Shaping a nanobody against a mycobacterial YbaB/EbfC protein

How does a binder grip a surface that is acidic, polar and only patchily hydrophobic? This site on a YbaB/EbfC DNA-binding family protein from Mycobacteriaceae offers helices bearing glutamates and glutamines beside a strand and a loop. Polar groups lose water when covered, so a nanobody must supply new partners while fitting the shape. All complexes here are computer models, and every outcome is a prediction drawn from them, not a measurement.

The target sequence: MDIPLHPAVVAEMARGQQFLERIRSARRNLEQLRVTVSCPDGDNTLVFDGDGMIVEASFAADLFDRYPGDKLSELLLAMSEEGYSQVSQHVSAQVAAVVEQR

The starting nanobody: QVQLVESGGALVQPGGSLRLSCAASGFTFSGYTMRWYRQAPGKEREWVAGITAALRMTKYEDSVKGRFTISRDDARNTVYLQMNSLKPEDTAVYYCAKQDSYNPRGGYDYWGQGTQVTVSS

Computed backbone of the complex, before any changes:
Amino acid sequence: MDIPLHPAVVAEMARGQQFLERIRSARRNLEQLRVTVSCPDGDNTLVFDGDGMIVEASFAADLFDRYPGDKLSELLLAMSEEGYSQVSQHVSAQVAAVVEQR
Amino acid sequence: QVQLVESGGALVQPGGSLRLSCAASGFTFSGYTMRWYRQAPGKEREWVAGITAALRMTKYEDSVKGRFTISRDDARNTVYLQMNSLKPEDTAVYYCAKQDSYNPRGGYDYWGQGTQVTVSS
């Protein structure tokens, strides 16, 4: 048999628990985050995780034919910058969801 | 909600020019590679051109190289396709597309309703 808490205390505890649940959800989403970026024609891809690390790469057999010399370097830089930018956007969205900034 | 709205399609004569626009909203436009596709009657949708977010690298399908130019204006959240020296085989519905970050194989995730381009005398 429990002694009931004051309604204001219950409300404050509920807000705290909801905040912690949002943090746990954000961590889970970021741990599972995978961001795929592709070259302009879609045939070559890199996959980034929530820390911005490349965890997968898939390149077509004609990569060097379509992106010779300096073009390959430019492609890899463009895809890497795009992947990092998109990971950062997802991280920011998860942070915003934790603070209920709609 | 991600929205892509194509416009600028028209009926033109062979050799003519058109500029297509794709207004984007609902995502951070400047962070995404954007692409144009087209679908002619009775054919599968085909990639036409793409432009990266970083470095603005462009690529074109072979049949449109030298005639079409993709560009973007990040301040206006808009991607463009300038089409010159149009041919009857360019007749199609044109779609812009945004890559979805959660697609592990890449590819098309969103495109709009399209805009009709008809090249005919």
């Amino acid at each position: 048999m429990d002694i009931p808490l004051h309604p204001a205390v219950v409300a404050e505890m509920a807000r705290g628990q909801q905040f912690l649940e949002r943090i746990r959800s954000a961590r889970r989403n970021l741990e599972q985050l995978r961001v795929t970026v592709s070259c302009p024609d879609g045939d070559n891809t890199l996959v980034f995780d929530g820390d911005g690390m490349i965890v997968e790469a898939s390149f077509a057999a004609d990569l060097f034919d379509r992106y010779p010399g300096d073009k390959l370097s430019e492609l890899l830089l463009a895809m890497s910058e795009e992947g990092y930018s998109q990971v950062s956007q997802h991280v920011s969205a998860q942070v915003a969801a934790v603070v209920e900034q709609r | 909600q991600v929205q892509l709205v194509e416009s600028g399609g028209a009926l033109v004569q062979p050799g003519g020019s058109l500029r297509l626009s794709c207004a984007a909203s609902g995502f951070t436009f400047s962070g995404y590679t954007m692409r144009w596709y087209r679908q002619a009657p009775g054919k599968e949708r085909e990639w036409v051109a793409g432009i990266t977010a970083a470095l603005r690298m462009t690529k074109y399908e072979d049949s449109v190289k030298g005639r079409f130019t993709i560009s973007r204006d990040d301040a206006r959240n808009t991607v463009y396709l300038q089409m010159n020296s149009l041919k009857p085989e360019d007749t199609a519905v044109y779609y812009c597309a945004k890559q979805d970050s959660y697609n592990p194989r890449g590819g098309y995730d969103y495109w709009g309703q399209g805009t009709q381009v008809t090249v005919s005398s």

Numbering runs sequentially along each chain, not by an antibody scheme. Each candidate is made from the best design so far, the incumbent, and compared with it.

What happens with phenylalanine in place of Met57, a CDR2 residue resting against the target's Tyr67, Glu74 and Leu75? The candidate scores below the incumbent and is dropped. Its placement is uncertain, but a rigid ring may fit this patch less well than flexible methionine.

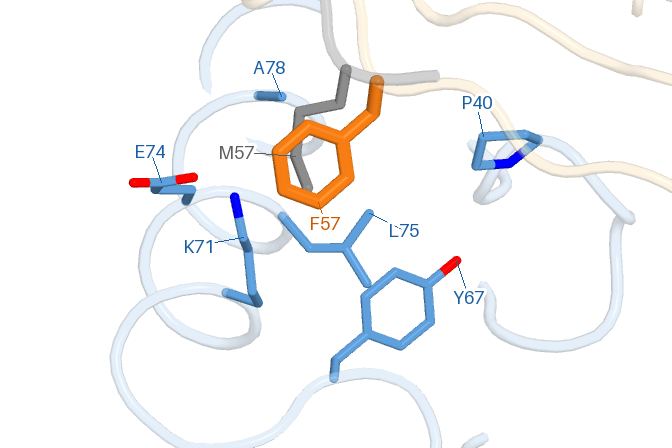
Phenylalanine in place of Met57 near target Tyr67, Glu74 and Leu75, with the old side chain gray, the new one orange and target residues blue. Only one of the repeated predictions is pictured each time, with dashes for its possible hydrogen bonds; the text goes by what most predictions agree on, which may be fewer bonds.

What about proline in place of Gly106, which grazes the target's Thr36 from CDR3? The score is about level, so glycine stays. Proline meets target Gly42 while the binder's Ser101 loses contact with target Val35, perhaps an even trade.

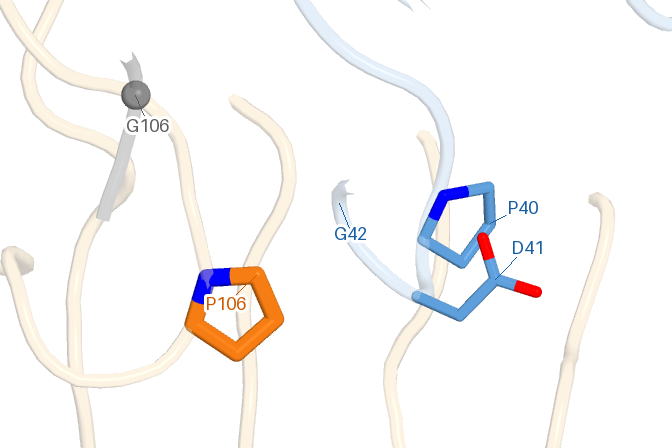
Proline in place of Gly106 near target Pro40, Asp41 and Gly42, with the old binder laid onto the new pose.

How does the binder fare with tyrosine in place of both Arg35 and Asp100? The arginine hydrogen-bonds to the target backbone at Cys39 and Pro40, while the aspartate has no regular partner. This pair is inferior by the score and is set aside. The binder shifts, with Tyr35 lying against target Pro40 and Gly42 and Tyr100 finding no lasting contact. Losing arginine's backbone bonds is a plausible cause, though neither change is tested alone.

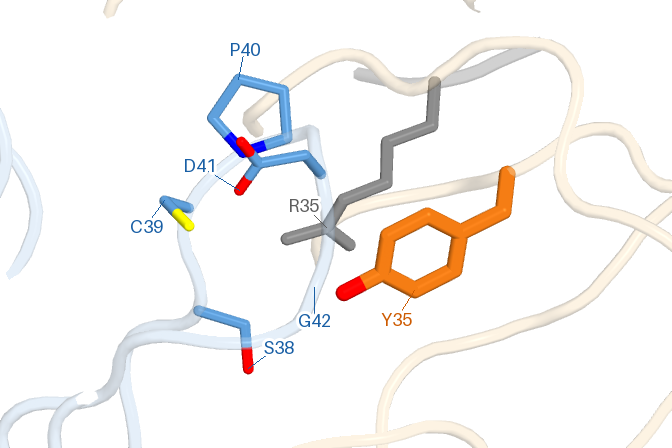
Tyrosine in place of Arg35 beside target Ser38 through Gly42.

What follows from proline in place of Thr33 and glutamate in place of Arg35? Thr33 bonds to the target's Glu82 through both backbone and side chain, and Arg35 holds the target backbone at Cys39 and Pro40. The candidate scores far below the incumbent and has no reliable placement. Proline lacks a backbone hydrogen to donate and glutamate brings negative charge near target Asp41, so either could be responsible.

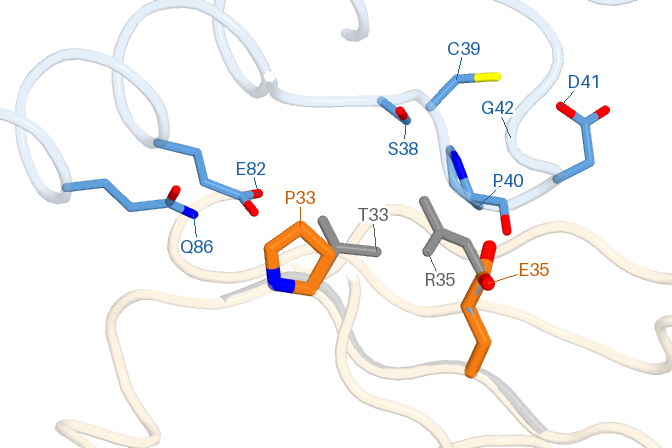
Proline in place of Thr33 and glutamate in place of Arg35, laid onto the earlier pose near target Pro40, Asp41 and Glu82.

How does serine in place of Gly31 compare? This CDR1 glycine bonds through its backbone to the target's Gln86. Serine scores above it, and the candidate becomes the incumbent. The backbone bond survives and the hydroxyl bonds to target Ser85 and Gln89, although binder Ser101 slips off target Val35. A small side chain probably helps by reaching helix surface that glycine leaves uncovered.

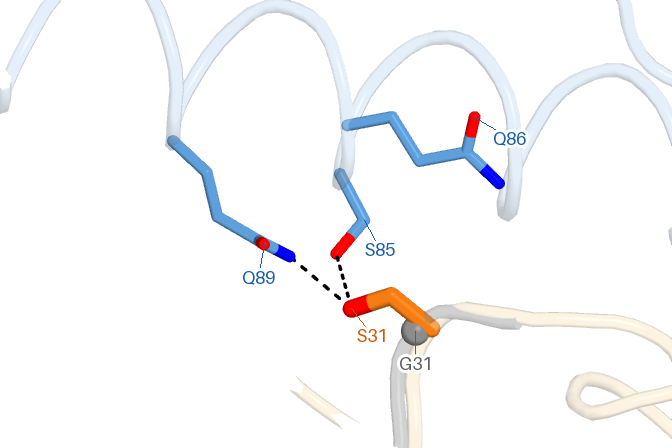
Serine in place of Gly31 beside target Ser85, Gln86 and Gln89.

What about tyrosine in place of Thr33, the partner of the target's Glu82? It is far inferior by the score, and threonine stays. The model gives no dependable arrangement. Tyrosine keeps a hydroxyl, but carries it on a long ring that probably cannot fit where threonine does.

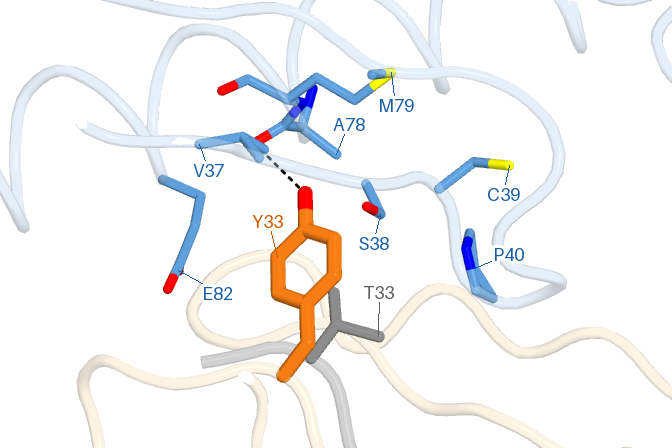
Tyrosine in place of Thr33 among target Ser38, Pro40, Ala78 and Glu82.

And arginine in place of Thr33, opposite that same glutamate? This candidate also scores far below the incumbent and cannot be placed with confidence. Opposite charges attract, but short-range hydrogen-bond geometry and limited room seem to matter more here.

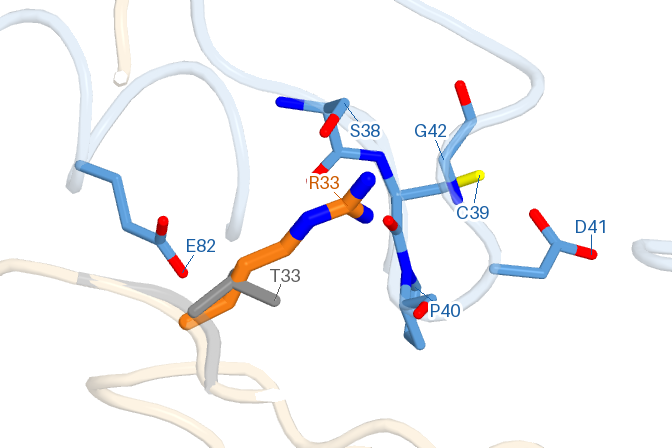
Arginine in place of Thr33, laid onto the earlier pose near target Ser38, Asp41 and Glu82.

What comes of arginine in place of Leu55 with phenylalanine in place of Tyr102? The CDR2 leucine touches target Glu74 and Ala78, while the CDR3 tyrosine lies against target Leu33 and His90 and hydrogen-bonds to the histidine. The pair is superior by the score, and both changes are carried forward. Arg55 lies along target Leu77 and Ala78 and forms a salt bridge with Glu81. Phe102 keeps the ring contacts without the hydrogen bond. Charge pairing on an acidic helix could help, as could a more hydrophobic ring, and the credit cannot be divided.

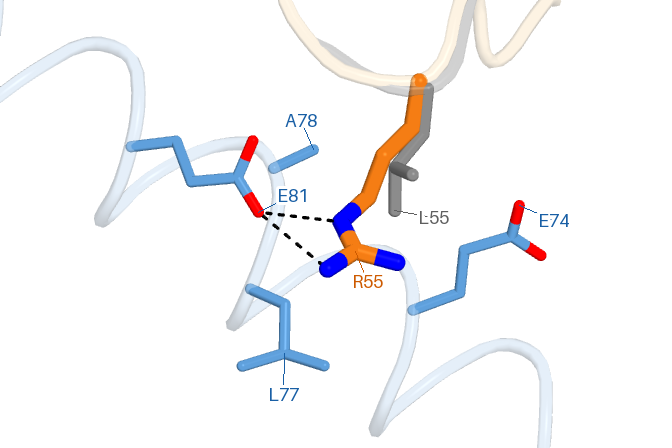
Arginine in place of Leu55 beside target Glu74, Leu77, Ala78 and Glu81.

What does tyrosine in place of Asp109 do, at a CDR3 position with no consistent target contact? It scores above the incumbent and takes over. The ring only brushes target Gly42. Elsewhere, binder Arg35 bonds to the backbone of target Ser38 instead of its side chain and loses some contact with Pro40, binder Ser101 gains a bond to the backbone of target Thr36, and binder Thr52 meets target Ala78. These adjustments, or one less negative charge facing an acidic target, may explain what the ring's own contact does not.

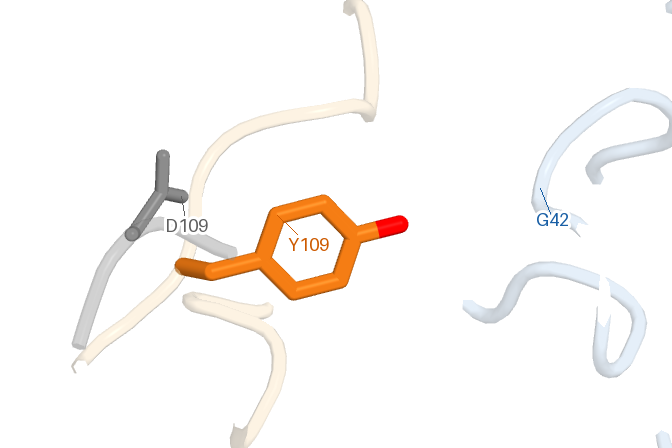
Tyrosine in place of Asp109 near target Gly42.

How about asparagine in place of Ser31 and arginine in place of Tyr32? The serine bonds to target Ser85, Gln86 and Gln89, and the tyrosine leans on Gln86. By the score the candidate is inferior, so neither change is kept. Both new residues preserve those contacts, while binder Gln99 loses its bond to the backbone of target Ser38. The local contacts do not explain the decline.

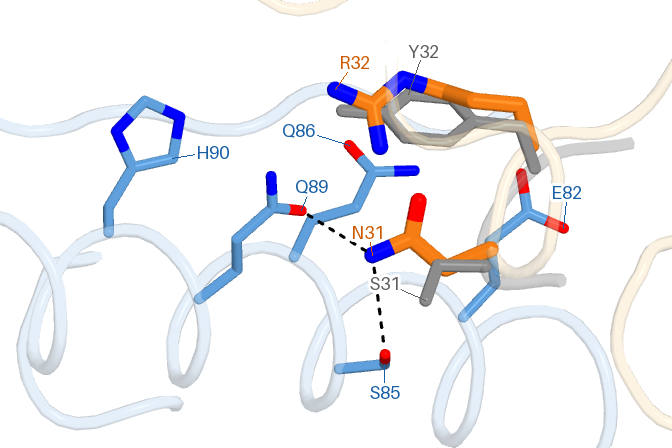
Asparagine in place of Ser31 and arginine in place of Tyr32 near target Ser85, Gln86 and Gln89.

What if the only change is threonine in place of Ser31, whose hydroxyl bonds to target Ser85 and Gln89? The two score about alike, and serine remains. Threonine gives up those bonds but rests against Ser85 and keeps the backbone bond to target Gln86, suggesting that simple contact can serve as well.

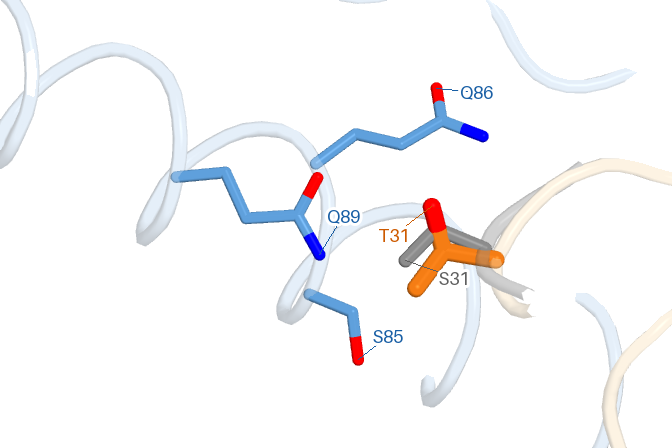
Threonine in place of Ser31 beside target Ser85, Gln86 and Gln89.

What happens with leucine back in place of Arg55 and serine in place of Asn103? In the incumbent, the arginine touches target Glu74, Leu77 and Ala78 and pairs with Glu81, while the asparagine skims target Thr36. The score hardly moves, and the incumbent stands. Leucine retains only the Glu74 contact, Ser103 still skims Thr36, and binder Met57 gains contact with target Lys71. The salt bridge therefore looks dispensable, unless the second change masks its loss.

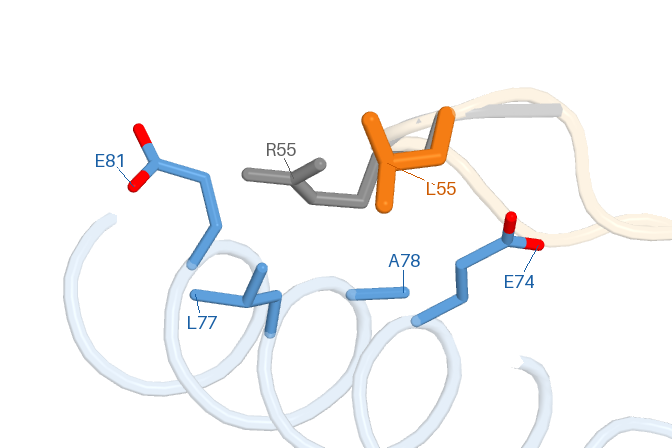
Leucine in place of Arg55 beside target Glu74, Leu77, Ala78 and Glu81.

What about isoleucine in place of Arg35, which now bonds to the target backbone at Ser38, Cys39 and Pro40? The candidate scores below the incumbent, and arginine stays. Isoleucine scarcely reaches Pro40, and binder Ser101 loses a bond to target Thr36. This stretch of backbone apparently favors a long hydrogen-bond donor, a role no hydrocarbon side chain can fill.

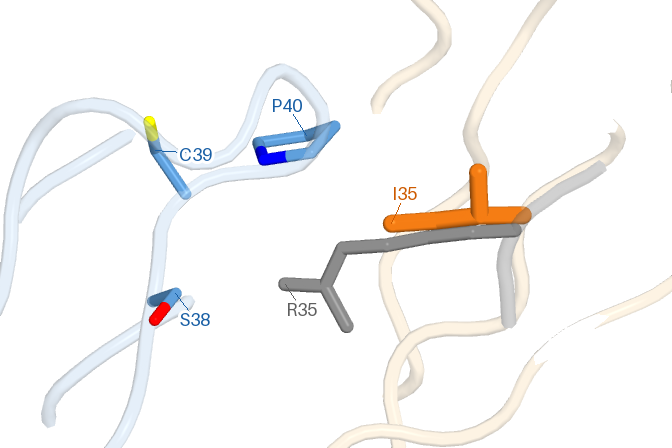
Isoleucine in place of Arg35 beside target Ser38, Cys39 and Pro40.

How does leucine in place of Arg55 fare alongside asparagine in place of Gln99? The arginine pairs with target Glu81, and the CDR3 glutamine bonds to both backbone and side chain of target Ser38. This combination is inferior by the score and is dropped. Leucine again touches only target Glu74, and Asn99 bonds to the backbone of target Thr36 instead of Ser38. Since leucine is tolerated in the earlier pairing, the shorter amide is the likelier cause, though it is not isolated.

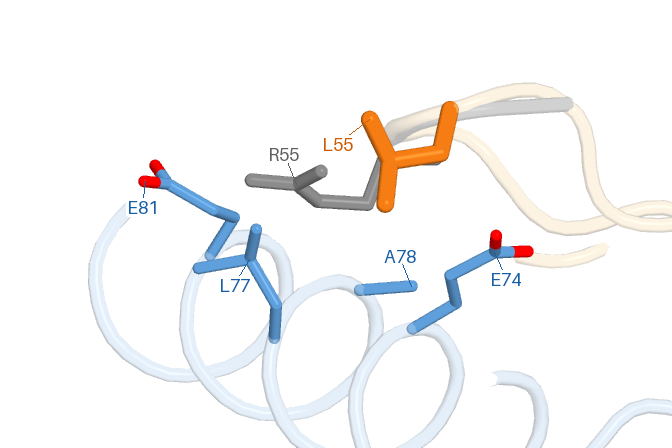
Leucine in place of Arg55 near target Glu74, Leu77, Ala78 and Glu81.

What follows from aspartate in place of Ser31 and glycine in place of Ser101? The first serine bonds to target Ser85, Gln86 and Gln89, and the second links target Gln86 with the backbone of Thr36. The candidate scores below the incumbent, so both serines remain. Each new residue keeps its backbone bond and Asp31 touches Ser85, but the hydroxyl bonds vanish at both positions. Either loss might account for the result.

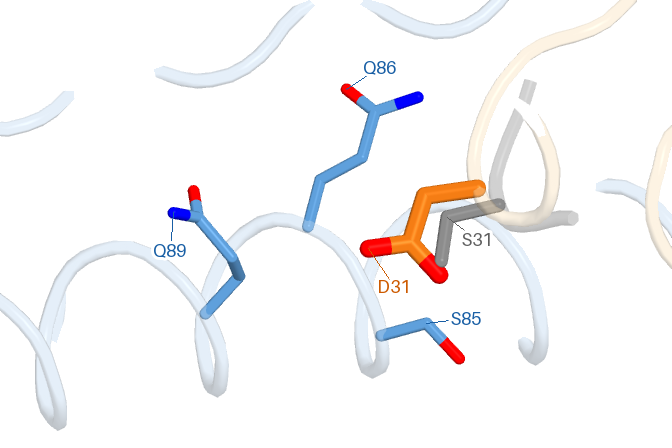
Aspartate in place of Ser31 beside target Ser85, Gln86 and Gln89.

And aspartate in place of Ser31 alone, facing the same helix residues? It scores about level with the incumbent, which is retained. Aspartate again touches target Ser85 and keeps the backbone bond to Gln86, although binder Thr28 loses hold of target Gln89. This points to glycine at binder position 101 as the likely liability in the previous pair.

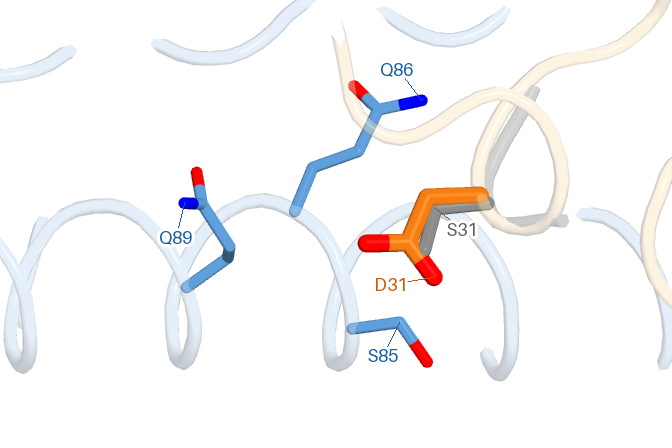
Aspartate in place of Ser31 near target Ser85, Gln86 and Gln89.

Which design is best overall? It has serine in place of Gly31, arginine in place of Leu55, phenylalanine in place of Tyr102 and tyrosine in place of Asp109. It scores far above the start, and its interface is predicted with confidence.

Its sequence: QVQLVESGGALVQPGGSLRLSCAASGFTFSSYTMRWYRQAPGKEREWVAGITAARRMTKYEDSVKGRFTISRDDARNTVYLQMNSLKPEDTAVYYCAKQDSFNPRGGYYYWGQGTQVTVSS

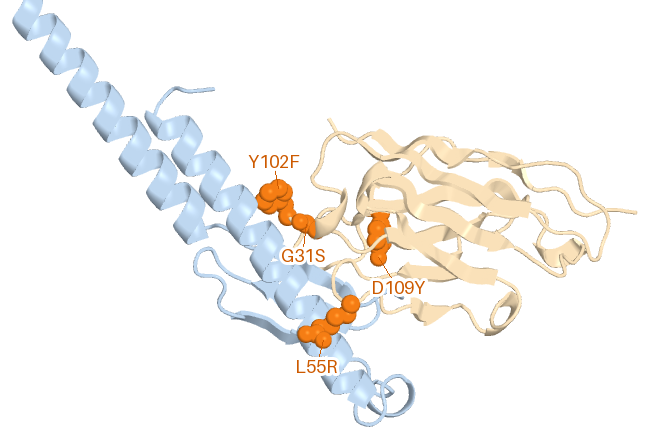
The whole final complex, with the target pale blue, the binder pale orange and side chains that differ from the start as orange spheres.

What does this target want from a binder? The predictions favor hydrogen-bonding side chains of well-matched length: compact Thr33 against target Glu82, long Arg35 along the target backbone from Ser38 to Pro40, and probably Gln99 at target Ser38 and Ser101 between target Thr36 and Gln86. Around them, they favor flexible Met57 by target Tyr67 and Leu75, and a small side chain at binder position 31, where serine, threonine and aspartate do about equally well. Tyrosine is preferred to aspartate at binder position 109. Arg55 and Phe102 are favored as a pair, with no clear need for the salt bridge.

The predictions argue most strongly against bulk at binder position 33, even with a complementary charge. They also discourage replacing Arg35, putting a phenyl ring at position 57 and, less certainly, shortening Gln99 or Ser101.